The starting design is an antibody Fv set against a YbjN domain-containing protein from Alphaproteobacteria.

Target: MRALLSDLENNNFNPLDLIEDIVVSNDWPHNRADSNTLYVEVGGEWCDYQLTLAWSNDHKLLQYTWTYNIKVPMKKYNTLYALLNKINLNISSGHFELWVDEGYLMYRNSLISFDYSSITPEKIEYILSSSLADCDKYYPTFQFLLWGDKTPSQAIEASLLETQGEA

Starting design: VH: QVQLVQSGAEVKKPGASVKVSCKGSGYKFRSGSVHWVRQAPGQRLEWIGEIFPLIRIAKYNQKFKGRVTLTVDISASTAYMELSSLRSEDTAVYYCARPDNGKRKPLLIWGQGTLVTVSS VL: DVVMTQSPLSLPVTPGEPASISCRSSQSLQNLFGIDKLNWYLQKPGQSPQLLIYGASNRASGVPDRFSGSGSGTDFTLKISRVEAEDVGVYYCMQSLEIPYTFGQGTKVEIK

The predicted pose of the binder on its target:
Amino acid sequence: MRALLSDLENNNFNPLDLIEDIVVSNDWPHNRADSNTLYVEVGGEWCDYQLTLAWSNDHKLLQYTWTYNIKVPMKKYNTLYALLNKINLNISSGHFELWVDEGYLMYRNSLISFDYSSITPEKIEYILSSSLADCDKYYPTFQFLLWGDKTPSQAIEASLLETQGEA
Amino acid sequence: QVQLVQSGAEVKKPGASVKVSCKGSGYKFRSGSVHWVRQAPGQRLEWIGEIFPLIRIAKYNQKFKGRVTLTVDISASTAYMELSSLRSEDTAVYYCARPDNGKRKPLLIWGQGTLVTVSS
Amino acid sequence: DVVMTQSPLSLPVTPGEPASISCRSSQSLQNLFGIDKLNWYLQKPGQSPQLLIYGASNRASGVPDRFSGSGSGTDFTLKISRVEAEDVGVYYCMQSLEIPYTFGQGTKVEIK
Repeated sequence: MRALLSDLENNNFNPLDLIEDIVVSNDWPHNRADSNTLYVEVGGEWCDYQLTLAWSNDHKLLQYTWTYNIKVPMKKYNTLYALLNKINLNISSGHFELWVDEGYLMYRNSLISFDYSSITPEKIEYILSSSLADCDKYYPTFQFLLWGDKTPSQAIEASLLETQGEA
Repeated sequence: QVQLVQSGAEVKKPGASVKVSCKGSGYKFRSGSVHWVRQAPGQRLEWIGEIFPLIRIAKYNQKFKGRVTLTVDISASTAYMELSSLRSEDTAVYYCARPDNGKRKPLLIWGQGTLVTVSS
Repeated sequence: DVVMTQSPLSLPVTPGEPASISCRSSQSLQNLFGIDKLNWYLQKPGQSPQLLIYGASNRASGVPDRFSGSGSGTDFTLKISRVEAEDVGVYYCMQSLEIPYTFGQGTKVEIK
């Protein structure tokens, strides 16, 4: 604990370096765009996601964004906004939103730490696996809305019925 | 062990239809997508389309639009490709394939292939 | 459609010697995040294709480390550091950036 706290307070600490080492050792497709930005391709239950990790040393903040590999048709934007509101009311952490400029659906959240000790490999794995599970949970709902001609309420109901009994 | 097992070889006359089956095992059939790829003799591999079993939505190579239909039977863990109005140029080995569970590896698991011969 | 072009189309090799296969795409295969969506397959005689490399440079599970992929954007290379008899077959590059997925013409590798 004390040695870790000393290392975390050093301006050489960057959690993206640790994450990149893990990504390289597992042969995951990635792009370290700069010292504060890492892109990783990560597989989920239904599809591949683009994970964006952004580090702010000044704010001790790790922002993590999961981008679905689905371009949303502009005609579906207003219906999607209604679905996003319904979904976001029912999740306890993070939020789903539309990246309007590029038309991609994403989940975004941050790990904000007063104390560097909370930025550990185990915590990073926990927040990434937990948020990926949320993305997987709602992927069928988004697909039913976008391609299944469902209303927001129908998309939620359809996804519950089609995933019922999945172990 | 993840497996895709396809139906047997078919011989068809021009103008007929063929329906090839692809049974998946060893994974949750609703997860991910099932792709179809063909290879005519001496030719490159050619992507036909994909279907997402959960939502039963297919996407097609425009080259085959109007002649190919992709479907699934979730209870049988089986995907189907039906190609209509067959021509001699459709003589090929037809494969089903899927990405891995994590989906980072496209077309990782392949069926054994189904030879479809179209001759008069 | 993205056009994929391989060279050479035929590559006779001596066992133990290196081999190199080139693949060029008609447009960049990088997605918005800078990840190259280029894949390499080997089709051994009488078999279904098998994935060797994904994301331009990542070996699929069980693929020997004598296989390596490199390149980015529009130009990609597959290398076999020492060809073995079991490596004969047709090698294809494939782009998975956008549908329809498209394959190169294939490179037939055979023992001379």

Numbering is sequential along each chain; residues without a heavy-chain or light-chain label are the target's. The heavy chain covers W46, nearby helical residues and the stretch from E41 to D48. The light chain meets the D27–P29 loop and strands bearing Y39 and Q50. All structures and binding effects here are computed and would need experimental confirmation.

The first variant combines heavy-chain F52→W, where phenylalanine grazes Y139, with light-chain F33→Y, where it nestles among Y39, Q50, T67 and W99. This variant is predicted to bind much worse than the start. No reliable pose emerges, so contacts cannot explain why.

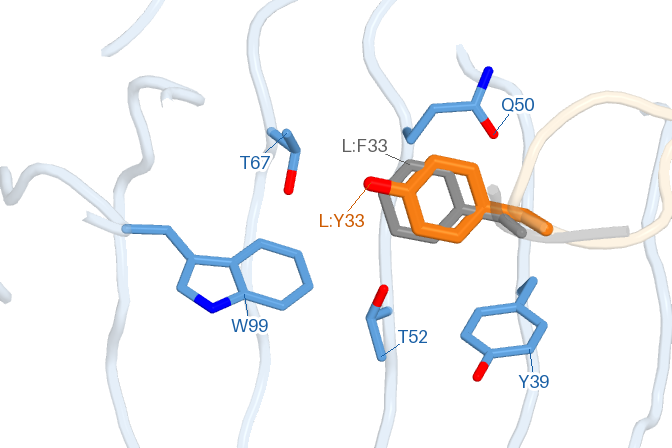
Light-chain F33→Y near Y39, Q50 and W99, with the old side chain gray, the new orange and target residues blue. Each close-up shows one of several predicted models, with close polar atoms joined by dashes; the text goes by what most predictions agree on, which may be fewer bonds.

Next come light-chain L32→K and F33→K, replacing a leucine against E102 and Y104 and that same nestled ring. The mutant is expected to bind far less avidly than the start. Its placement is uncertain, but two charges plausibly suit this largely aromatic surface poorly.

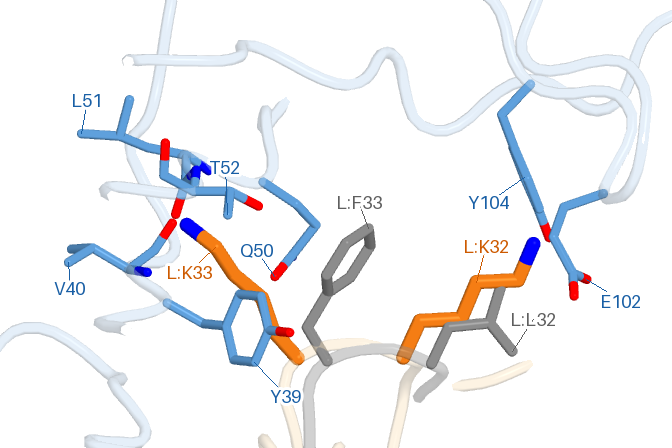
Light-chain L32→K and F33→K laid onto the starting pose, near Y39, Q50, E102 and Y104.

Heavy-chain R30→L replaces an arginine salt-bridged to E162 and E166, while heavy-chain G102→R replaces a glycine skimming G43, G44, C47 and D48. The result is a tighter predicted binder and becomes the current lead. The leucine makes little contact, but the new arginine packs and pairs charges with E45, and heavy-chain N101 gains a hydrogen bond to the W46 backbone. A better grip on this loop probably outweighs the lost salt bridges, though neither swap is tested alone.

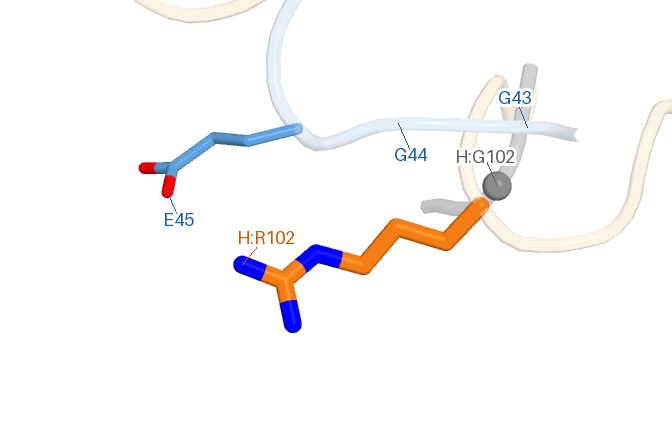
Heavy-chain G102→R beside G43, G44 and E45.

Heavy-chain I57→V shortens a side chain resting on W147, and heavy-chain R102→N replaces the partner of E45. By the model's reckoning, this binder is much weaker than the current lead. Valine only brushes W147, asparagine misses E45, and heavy-chain N101 lets go of W46 and C47. Both shorter residues may lack the necessary reach.

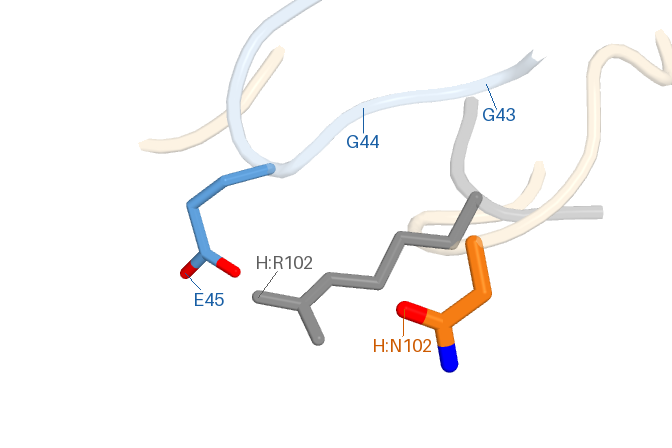
Heavy-chain R102→N beside G43, G44 and E45.

Heavy-chain S31→N alters a serine against W46, while heavy-chain R102→Y exchanges the arginine at E45. Relative to the current lead, the pair sharply lowers predicted affinity. Asparagine touches E45 and W46, and tyrosine makes a backbone hydrogen bond with G43, but the arginine's salt bridge and the packing of heavy-chain N101 disappear. Bulk apparently cannot substitute for a long, positive side chain.

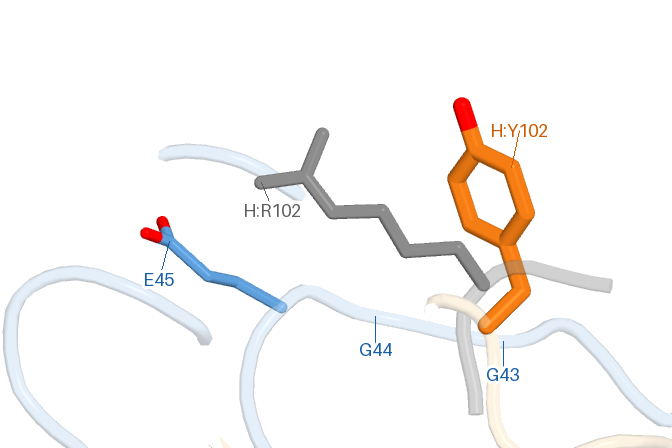
Heavy-chain R102→Y beside G43, G44 and E45.

Heavy-chain S31→T and light-chain L32→I change residues lying against W46 and E102, respectively. Once they are introduced, modelled binding is about level with the current lead, which stays. Threonine adds contact with E45, and isoleucine trades E102 for W99 and Y104. Both sites seem to accept conservative changes.

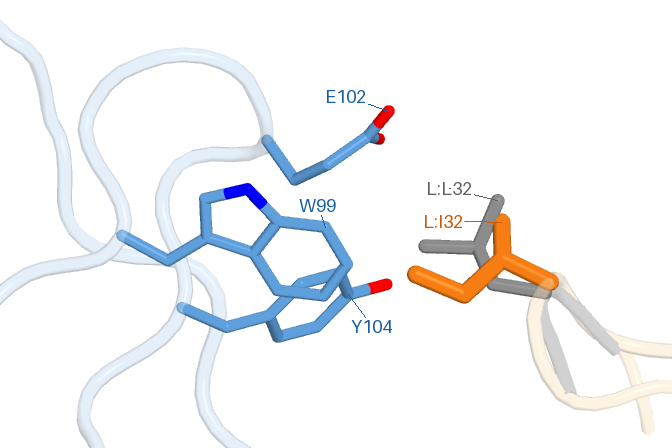
Light-chain L32→I near W99, E102 and Y104.

Heavy-chain N101→D replaces the asparagine holding W46 and C47; light-chain N58→R replaces one touching P29 and the D27 backbone. The variant is predicted to bind worse than the current lead. Arginine forms a salt bridge with D27 and hydrogen bonds with H30 and the W28 backbone, yet aspartate merely skims G44 and E45. Aspartate is the likelier culprit, since it lacks the amide's hydrogen-bond donor and brings negative charge near E45.

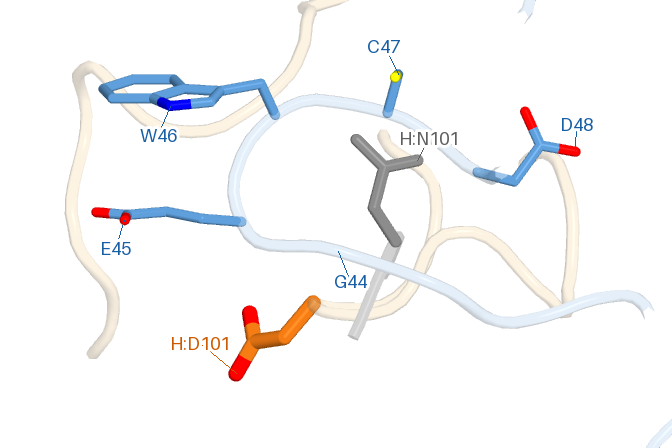
Heavy-chain N101→D near E45, W46 and C47.

Heavy-chain S31→T, at the W46 contact, now accompanies light-chain F33→Y, at the ring among Y39, Q50, T67 and W99. This mutant is expected to bind much as the current lead does, and neither swap is kept. Threonine again reaches E45; tyrosine retains Y39 and Q50 but loses T67 and W99. The hydroxyl seems tolerable, casting suspicion on heavy-chain F52→W in the first variant, although the backgrounds differ.

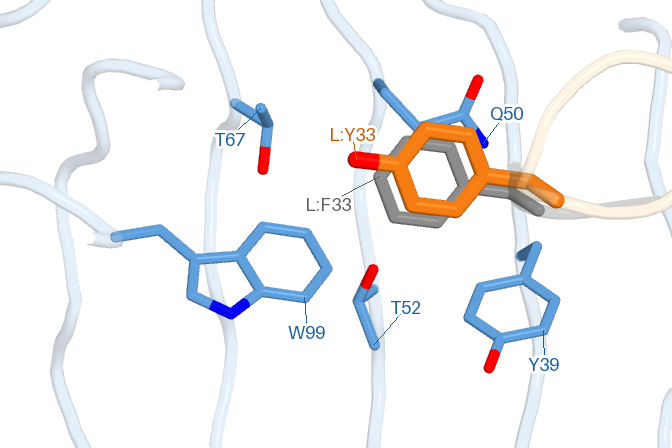
Light-chain F33→Y near Y39, Q50, T67 and W99.

Light-chain L32→Y changes the E102 contact, and light-chain Y54→N replaces a framework tyrosine that lies on P29 and hydrogen-bonds to the D27 backbone. The resulting binder is computed to be looser than the current lead. The new tyrosine adds W99, but asparagine loses the D27 bond and scarcely reaches P29. Those losses, with weakened contacts from heavy-chain R104, may explain the decline.

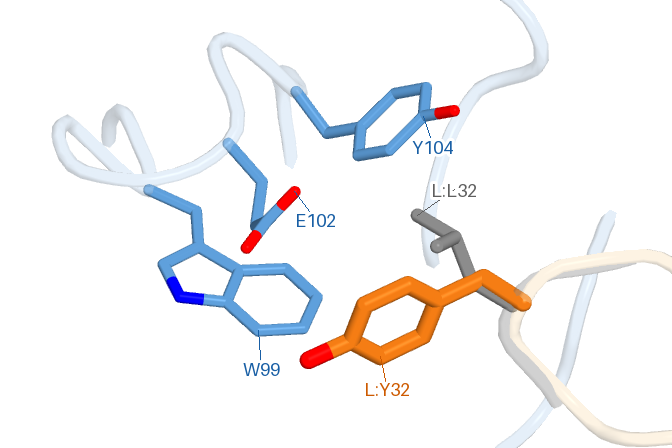
Light-chain L32→Y near W99, E102 and Y104.

Heavy-chain L30→I alters a leucine grazing W46 and E162, and heavy-chain S31→D alters the serine against W46. The model rates this a weaker binder than the current lead. Isoleucine remains peripheral, while aspartate sits against E45, and heavy-chain K28 loses its salt bridge to that glutamate. Repulsion between like charges is the likely reason.

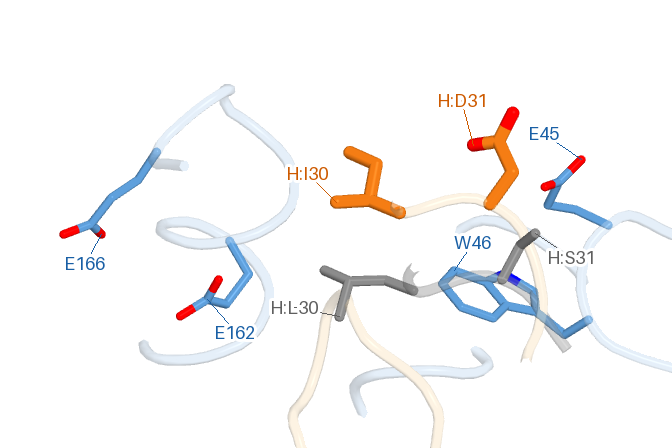
Heavy-chain L30→I and S31→D near E45, W46, E162 and E166.

Heavy-chain R104→M replaces an arginine that lies along E41, V42, G43 and D48 and bonds to the E41 backbone. With it comes light-chain Y54→W, at the D27 and P29 contact. Against the current lead, these swaps lower predicted affinity. Both replacements preserve packing but lose their hydrogen bonds to the target backbone, suggesting that filling the space is not enough.

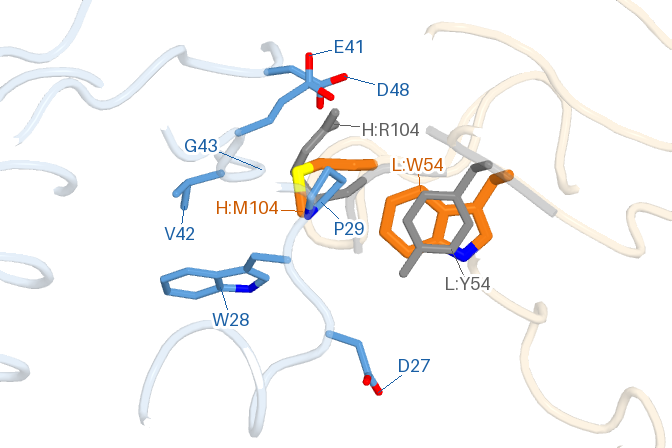
Heavy-chain R104→M and light-chain Y54→W near D27, P29, E41 and D48.

Heavy-chain R104→H changes the same arginine along E41, and light-chain F33→N replaces the ring reaching T67 and W99. With both in place, modelled binding becomes weaker than the current lead's. Histidine gains P29 but gives up G43, D48 and the E41 hydrogen bond; asparagine keeps only Y39 and Q50. The smaller residues probably cover their sites less completely.

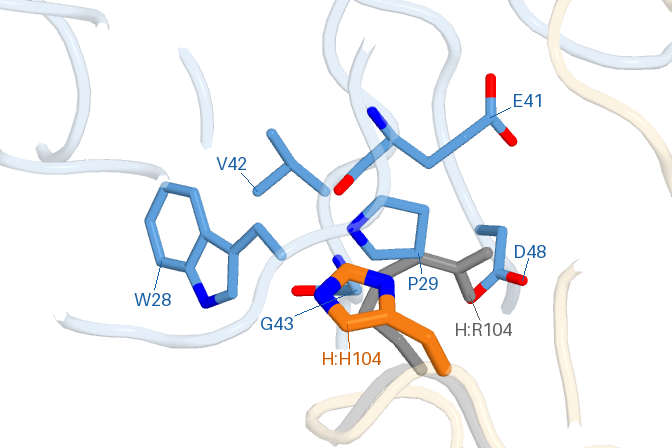
Heavy-chain R104→H near P29, E41, V42 and D48.

Heavy-chain S33→Y enlarges a serine with no lasting target contact, and light-chain N58→Y replaces the asparagine at P29 and the D27 backbone. The variant is predicted to bind better and becomes the current lead. Light-chain Y58 spreads across D27, W28 and P29 and hydrogen-bonds to H30. Heavy-chain Y33 only brushes Y139 and Q143, but heavy-chain F52 now settles against both and W46. Broader loop coverage, indirect support of that phenylalanine, or both could be responsible.

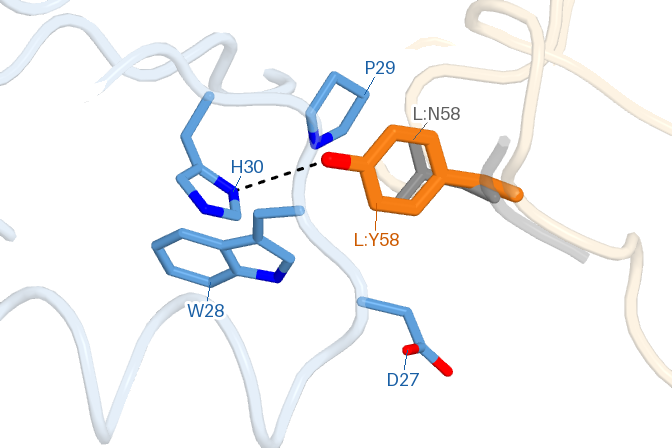
Light-chain N58→Y beside D27, W28, P29 and H30.

Heavy-chain N101→D revisits the W46 and C47 contact, while light-chain Y58→N reverts the tyrosine spanning D27 to H30. The mutant is expected to bind less avidly than the current lead. Asparagine hydrogen-bonds to D27 but leaves W28 and H30, and aspartate again abandons W46 and C47. Both variants carrying this aspartate decline, which strengthens the case against it without isolating it.

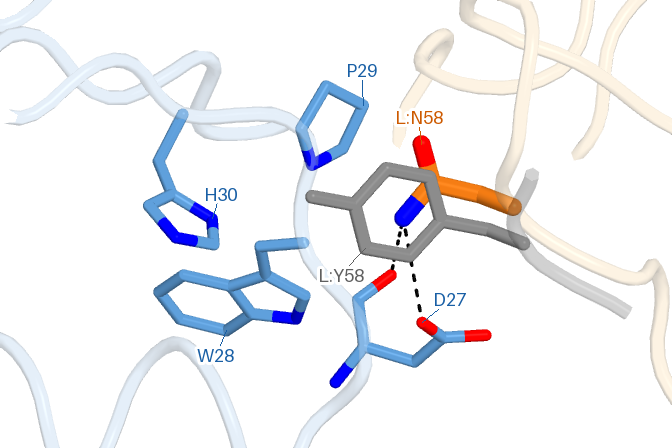
Light-chain Y58→N beside D27, W28, P29 and H30.

The best design overall carries heavy-chain R30→L, S33→Y and G102→R with light-chain N58→Y. It is predicted to bind far better than the start, with moderate confidence in its modelled interface.

Final design: VH: QVQLVQSGAEVKKPGASVKVSCKGSGYKFLSGYVHWVRQAPGQRLEWIGEIFPLIRIAKYNQKFKGRVTLTVDISASTAYMELSSLRSEDTAVYYCARPDNRKRKPLLIWGQGTLVTVSS VL: DVVMTQSPLSLPVTPGEPASISCRSSQSLQNLFGIDKLNWYLQKPGQSPQLLIYGASYRASGVPDRFSGSGSGTDFTLKISRVEAEDVGVYYCMQSLEIPYTFGQGTKVEIK

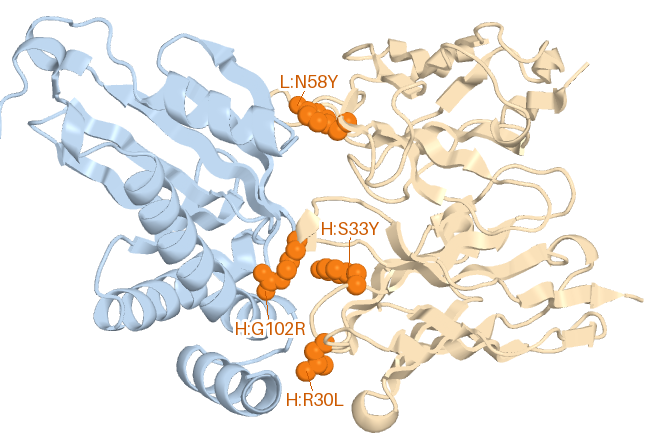
The final complex, with the target pale blue, the binder pale orange and side chains changed from the start as orange spheres.

Around the target's E45–C47 loop, the predictions favor long, positive side chains at heavy-chain 28 and 102, a neutral amide at heavy-chain 101 and a small, uncharged residue at heavy-chain 31, with heavy-chain R104 along the adjoining strand. Hydrophobic heavy-chain F52, L54 and I55 cover W46 and the helical patch, perhaps helped by heavy-chain Y33. Tyrosines at light-chain 54 and 58 suit the D27–H30 stretch by combining packing with hydrogen bonds, while an aliphatic residue at light-chain 32 and an aromatic one at light-chain 33 suit the strands. Because swaps come in pairs, these preferences remain inferences. The predictions argue against acids near E45, lysines on the aromatic strand surface, and replacements that shorten well-seated side chains or remove their hydrogen-bonding groups.